The starting design was a nanobody modelled against a PsiF repeat-containing protein from Pseudogulbenkiania. It sat on a largely helical surface and touched it with all three CDR loops.

The target sequence: MRQKHGLSGLCALLLAASVGAQPWQAGPDNTPGWKMMTPEERSEHIKTMHSFTSLESCQAYLKQHRDQMQQRAKSRHMRSLGRMRHDPCQQMKAMGQFKPAP

The starting nanobody: QVQLQESGGGLVQAGGSLRLSCAASEHTFSIVFMGWFRQAPGKEREFVAAINWNVGSTYYADSVKGRFTISRDNAKRTQYLQMSSLKPEDTAVYYCAAGPGILSPREAAGYSYWGQGTQVTVSS

Predicted complex (target, then binder):
Amino acid sequence: MRQKHGLSGLCALLLAASVGAQPWQAGPDNTPGWKMMTPEERSEHIKTMHSFTSLESCQAYLKQHRDQMQQRAKSRHMRSLGRMRHDPCQQMKAMGQFKPAP
Amino acid sequence: QVQLQESGGGLVQAGGSLRLSCAASEHTFSIVFMGWFRQAPGKEREFVAAINWNVGSTYYADSVKGRFTISRDNAKRTQYLQMSSLKPEDTAVYYCAAGPGILSPREAAGYSYWGQGTQVTVSS
Repeated sequence: MRQKHGLSGLCALLLAASVGAQPWQAGPDNTPGWKMMTPEERSEHIKTMHSFTSLESCQAYLKQHRDQMQQRAKSRHMRSLGRMRHDPCQQMKAMGQFKPAP
Repeated sequence: QVQLQESGGGLVQAGGSLRLSCAASEHTFSIVFMGWFRQAPGKEREFVAAINWNVGSTYYADSVKGRFTISRDNAKRTQYLQMSSLKPEDTAVYYCAAGPGILSPREAAGYSYWGQGTQVTVSS
């Protein structure tokens, strides 16, 4: 981020935090199967998480995402996914970052 | 139960164009991607194009990139595949698909609903 802007205010949004206005971010604590996801999968997941207008639609998507990641873990002979430390749909709701309903 | 209905297939000369449409009978939260797959006689079904229904991001097979364009009209629950510069090797049954597509929108396994298919034939 720093090298792309010559400036940039948001960085990692790294140094000076704005009050309560930070965008929701995906990571290992709130994304089932994060370590098994490619960068393309992570990017598409983030875009999709920002597209929902309701908790219900977010939770339906998250369930399907988790189910597919559990299948991936099984096919790779890895442990079943544990519980996430943070529920990303509840995070989005609490932060007020669902899109307005059309 | 979501039902998908394709239309727009037919016979066209090489270099010509066709527009395929696929309408969904209803929306469900499990549909994040809609897409097209195709299957020629004696070949495996292959990915053609997909669109994220919510955000509009698009994906194409290399063999159609630059010639095919996928789009959507959310109000009509309809996706479109504009096919241009058609070649005889584009001849196939084209299937509309819808589903979560989460791991990869390019993989048939990520799609829960499928149309019955529409024939596209490109003659020399």

All the structures here were models, so every effect on binding should be read as a prediction and not a measurement. Residues are numbered sequentially along each chain, not by an antibody scheme.

In CDR1, the binder's Phe29 lay against target Glu56, Ser57 and Ala60, and its Phe33 against target Glu44. CDR2 was mostly polar: Asn52, Ser57 and Tyr59 hydrogen-bonded to target Glu44, Asn52 also to Thr48, and Asn54 to Ser51, while Val55 rested on target Lys47. In CDR3, Ile102 met target Tyr61, Gln64, His65 and Gln68, and Leu103 met Gln68 and Met69. This was our first working design, the one to beat.

We begin with p.Asn52Ser and p.Asn54Ser, which together diminished predicted binding. The two asparagines had bonded to target Glu44, Thr48 and Ser51, and with serines there the model found no reliable pose. Serine may be too short to reach those partners, though we cannot say which change mattered.

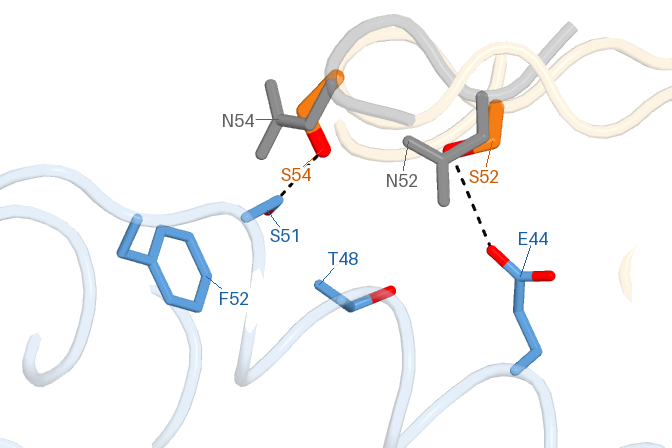
Binder p.Asn52Ser and p.Asn54Ser near target Glu44, Thr48, Ser51 and Phe52, with old side chains gray, new ones orange and target residues blue. Here and below, any dashes link polar atoms that lie close in one sampled model; the discussion ignores those that don't recur across predictions.

The p.Phe29Thr variant's predicted grip was about as tight as before. Threonine kept the contact with target Ser57 but gave up Glu56 and Ala60, suggesting that the large ring had contributed little. We stayed with Phe29.

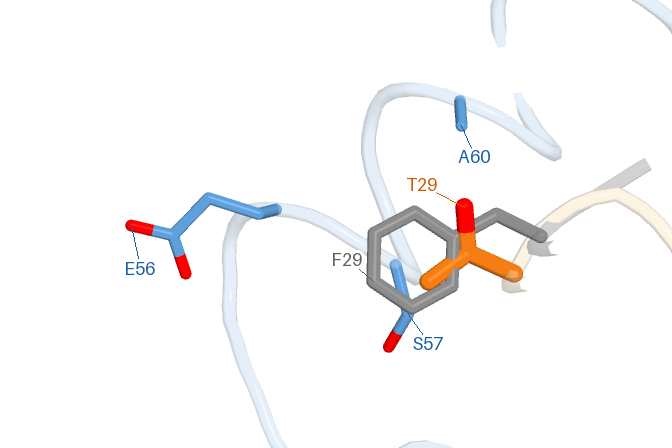
Binder p.Phe29Thr beside target Glu56, Ser57 and Ala60.

After p.Asn52Tyr and p.Leu103Asn, the binder was expected to hold more loosely. No dependable pose emerged. A bulky ring had replaced the amide that bonded to target Glu44 and Thr48, and a polar group had replaced the leucine against Gln68 and Met69. Either could have been responsible, and neither was kept.

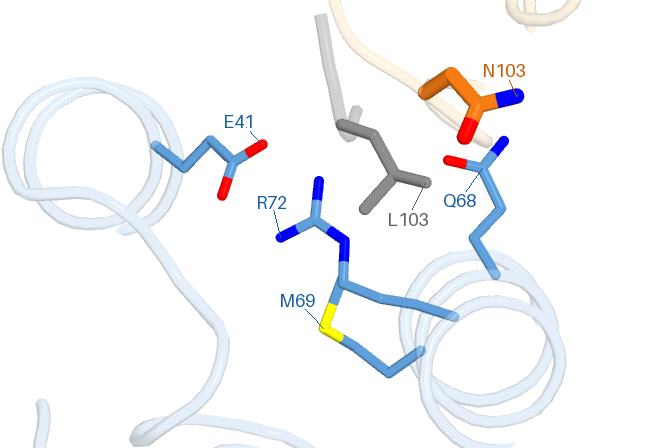
Binder p.Leu103Asn, laid onto the earlier pose, with target Glu41, Gln68, Met69 and Arg72.

Next came p.Phe29Arg with p.Ser30Gln, which left predicted binding essentially unaffected. Arginine lay against target Glu56 and Ser57 and lost Ala60, with no salt bridge to the glutamate. Ser30 had only grazed target Gln64, and glutamine found no lasting partner. This edge seemed tolerant, and the working design stood.

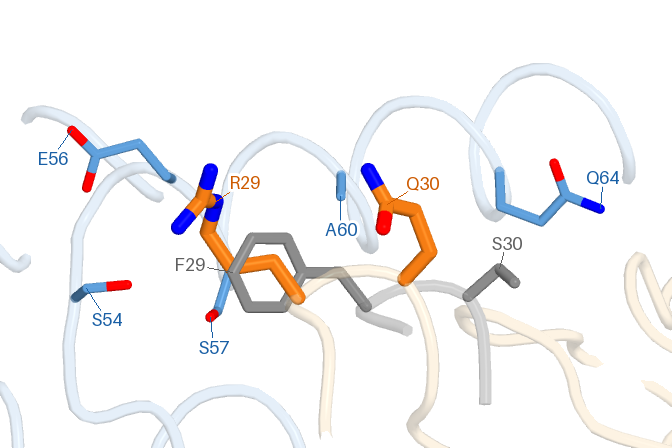
Binder p.Phe29Arg and p.Ser30Gln with target Ser54, Glu56, Ser57, Ala60 and Gln64.

With p.Ser57Asp, the modelled grip was far tighter than before. The binder's serine had bonded to target Glu44, yet the aspartate made no steady contact. Instead the pose shifted. Binder Val32 settled on target Phe52, Asn52 traded Glu44 and Thr48 for Ser51, Asn54 bonded to the Ser51 backbone, and Phe33 left Glu44. Perhaps the new negative charge near Glu44 nudged the binder into a better seat. This became the working design.

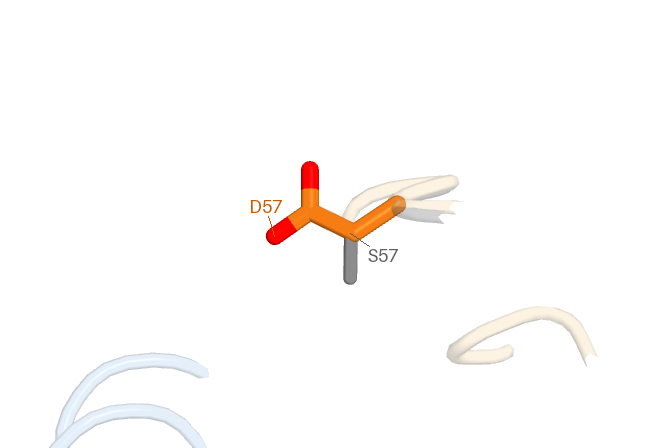
Binder p.Ser57Asp, with the old binder laid onto the new pose and no target residue close enough to draw.

After p.Gly110Gln, the binder was predicted to hold far more loosely. Glycine had made no steady contact, and glutamine added a hydrogen bond to target Gln68. But the pose moved: Val32 left target Phe52, Asn52 returned to Glu44 and Thr48, and Asn54 lost its bond to the Ser51 backbone. CDR3 may need glycine's small size or flexibility here, and we kept it.

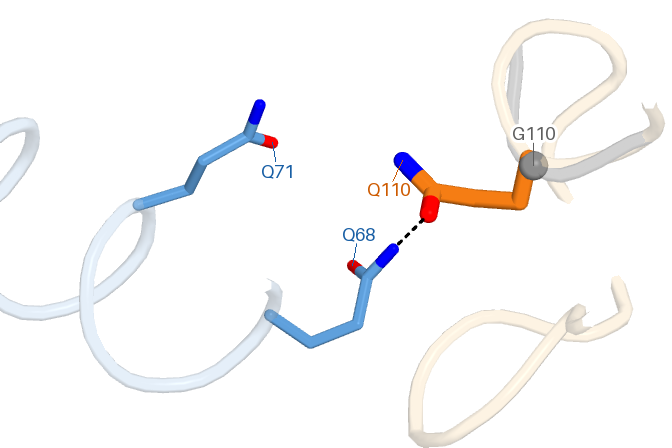
Binder p.Gly110Gln near target Gln68 and Gln71, with the old binder laid onto the new pose.

We then examined p.Ser112Arg, and computed binding was greatly diminished. Serine had merely brushed target Gln64, while arginine left no trustworthy pose. A long, charged side chain may not fit beside that helix, so the serine stayed.

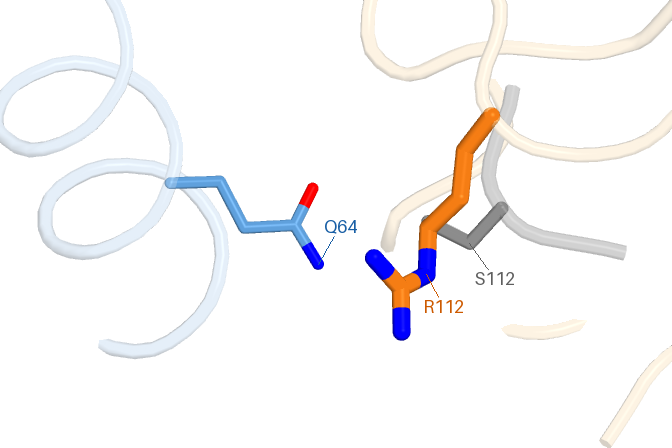
Binder p.Ser112Arg beside target Gln64.

The variant with p.Ser30Asn and p.Gly99Thr had a tighter predicted grip. Position 30 moved its light touch from target Gln64 to Ala60, and Thr99 grazed Gln64 where glycine had made no steady contact. The pose shifted too. Binder Val32 moved from target Phe52 to Thr48, Phe33 and Asn52 regained Glu44, and Phe29 left Glu56 and Ser57. The gain may have come from this reseating, and neither change can claim it alone. Both entered the working design.

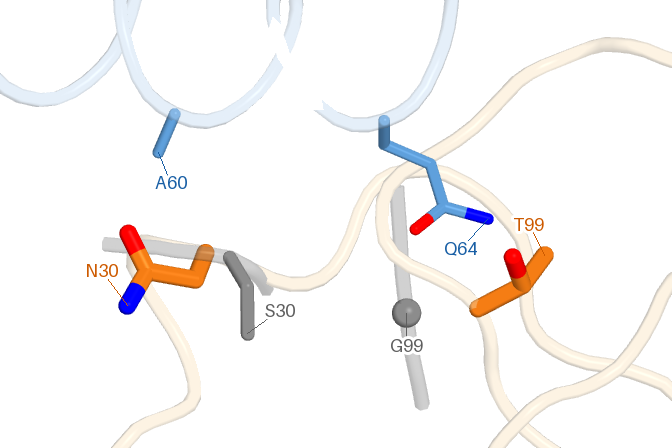
Binder p.Ser30Asn and p.Gly99Thr with target Ala60 and Gln64.

After p.Leu103Lys, the expected hold was far looser. Leucine had by now nestled among target Glu41, His65, Gln68 and Met69, and lysine gave no credible pose. Even with a glutamate nearby, the site seemed to prefer a nonpolar side chain, perhaps because burying a charge is costly. Leucine remained.

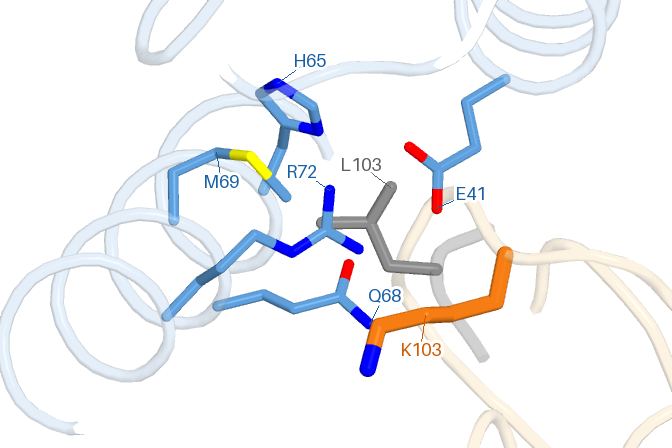
Binder p.Leu103Lys with target Glu41, His65, Gln68, Met69 and Arg72.

Next we examined p.Thr28Ser with p.Gly110Gln, and predicted binding fell sharply. Neither residue at 28 had a steady contact, and Gln110 only skimmed target Gln68, as glycine now did. Binder Asp57 lost a contact it had acquired with target Glu44. These small differences hardly explain the drop, though the earlier result with Gln110 alone makes it the likelier cause. We kept neither.

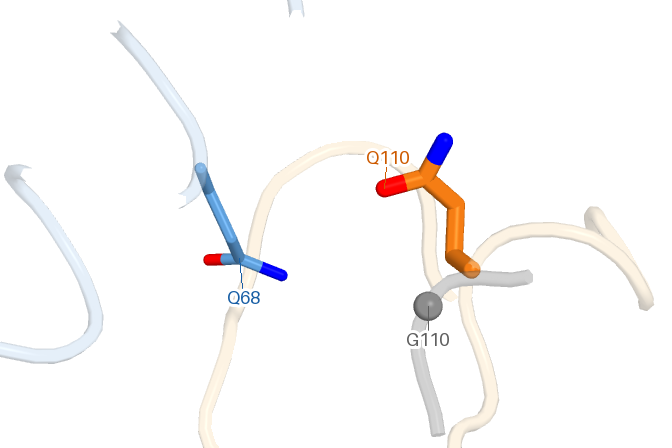
Binder p.Gly110Gln beside target Gln68.

With p.Phe33Leu and p.Trp53Leu, the computed grip was tighter than before. Phe33 had rested on target Glu44, Trp53 had no steady partner, and neither leucine found one. Binder Val32 regained target Phe52, while a salt bridge from binder Arg106 to target Glu40 disappeared. Trimming the aromatic bulk may have let the loops settle, but the contacts offer little explanation. The pair joined the working design.

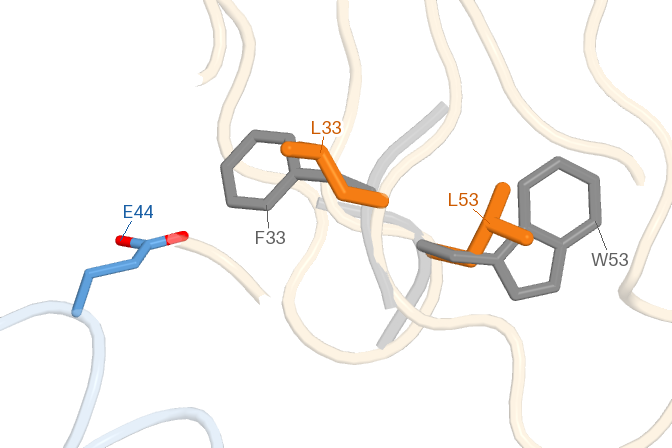
Binder p.Phe33Leu and p.Trp53Leu with target Glu44.

After p.Asn54Thr and p.Leu103Pro, the binder was predicted to hold much more loosely. Threonine still hydrogen-bonded to target Ser51 but no longer packed against it, and proline touched the same residues as leucine. Binder Ser104 gained a bond to target Arg72 and the Gly110 backbone one to Gln68, but Ile102 lost target His45 and Thr48. Proline's rigid ring may have bent the loop, although the threonine could share the blame. Both were set aside.

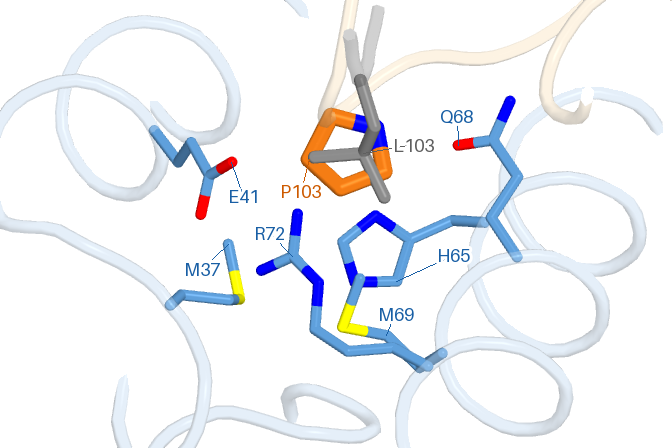
Binder p.Leu103Pro with target Met37, Glu41, His65, Gln68, Met69 and Arg72.

Then came p.Ser112Asn, which left modelled binding about where it was. Asparagine turned serine's faint touch on target Gln64 into a hydrogen bond, and binder Thr99 bonded to Gln64 too. Exposed hydrogen bonds often gain little, since they replace bonds to water. This compact, neutral residue was tolerated where arginine had not been, but it was not adopted.

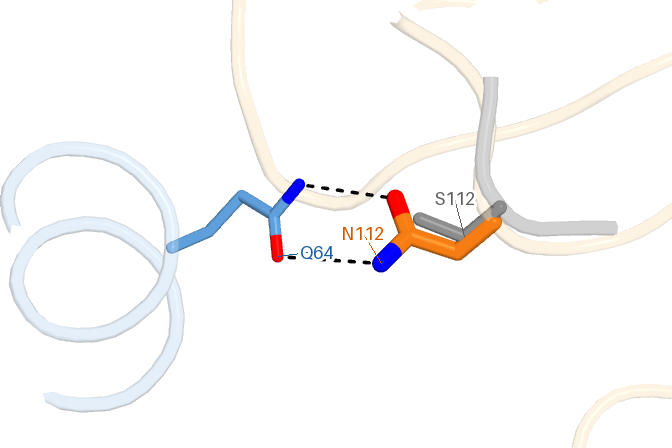
Binder p.Ser112Asn beside target Gln64.

The variant with p.Val55Ile and p.Thr99Gly had a far looser predicted grip. Isoleucine rested on target Lys47 as valine had, while glycine gave up the light touch on Gln64. Binder Val32 lost target Phe52, Asn52 lost its bond to Glu44, and Asn30 slid from Ala60 to Gln64. New contacts from Phe29 to Ala60 and Ile102 to Gln64 apparently did not compensate. Thr99 may have been steadying CDR3, but the isoleucine could also have mattered. The working design stood.

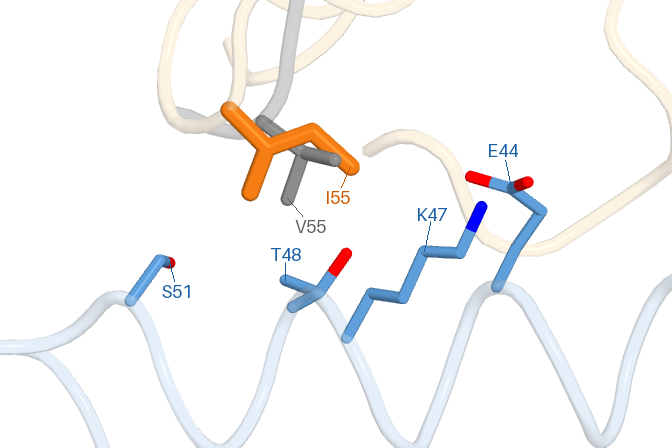
Binder p.Val55Ile with target Glu44, Lys47, Thr48 and Ser51.

After p.Asp57Tyr and p.Pro100Leu, the binder was expected to hold much as before. Asp57 by now formed a salt bridge with target Lys47 while sitting close to the like charge of Glu44. Tyrosine lay against both, so attraction and repulsion went together and may have cancelled. Leu100 added target Ala60 to proline's contact with Gln64, and the binder's Gly110 backbone bonded to Gln68. Neither change was taken forward.

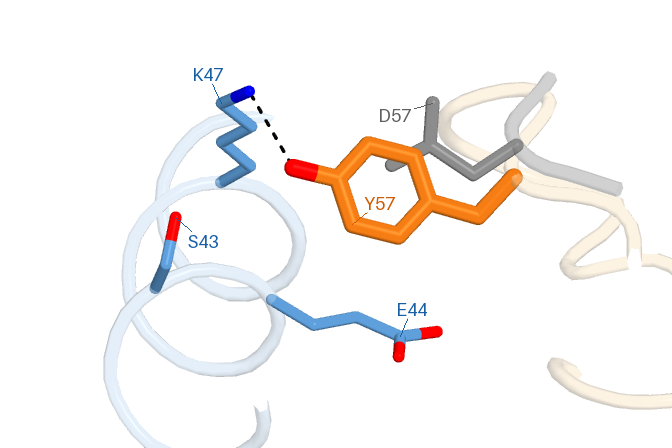
Binder p.Asp57Tyr with target Ser43, Glu44 and Lys47.

We also examined p.Thr99Leu, and predicted binding was largely unaffected. Leucine packed against target Gln64 and Gln68, where threonine had only grazed Gln64. More contact with these polar side chains seemed to add little, and threonine stayed.

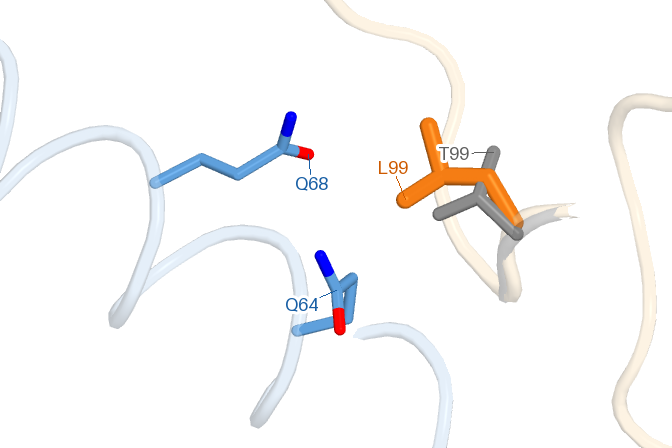
Binder p.Thr99Leu with target Gln64 and Gln68.

The best design overall therefore carried p.Ser30Asn, p.Phe33Leu, p.Trp53Leu, p.Ser57Asp and p.Gly99Thr. It was predicted to bind far better than the start, with a confidently modelled interface.

Its sequence: QVQLQESGGGLVQAGGSLRLSCAASEHTFNIVLMGWFRQAPGKEREFVAAINLNVGDTYYADSVKGRFTISRDNAKRTQYLQMSSLKPEDTAVYYCAATPGILSPREAAGYSYWGQGTQVTVSS

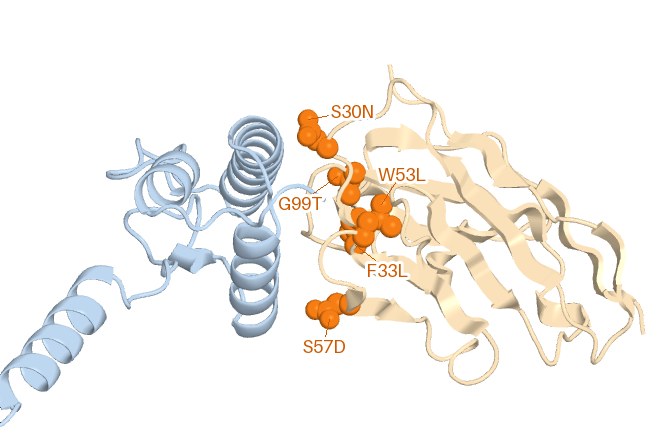
The whole final complex, with the target pale blue, the binder pale orange and side chains that differ from the start as orange spheres.

So what did this target want? The predictions favored nonpolar side chains at the tip of CDR3, with binder Ile102 against target Glu44, His45, Thr48 and Tyr61, and Leu103 against Glu41, His65, Gln68 and Met69. In CDR2 they favored hydrogen-bonding groups with enough reach: Asn52 to target Glu44 and Thr48, Asn54 to Ser51, and Tyr59 to Glu44. Binder Val55 and Asp57 met target Lys47. Aspartate at 57 did far better than serine, and tyrosine did about as well as aspartate in a paired change.

Around that core, binder Val32 lay on target Phe52, Asn30 on Ala60 and Pro100 on Gln64. The models preferred leucines at 33 and 53 as a pair, accepted threonine or leucine at 99, and cared little about 29. They argued against lysine at 103, arginine at 112 and glutamine at 110, and, less certainly because the changes came in pairs, against replacing either Asn52 or Asn54, putting asparagine or proline at 103, or returning to glycine at 99. Extra hydrogen bonds to target Gln64 or Gln68 brought no predicted gain, and the improvements seemed to come from how the whole binder was seated.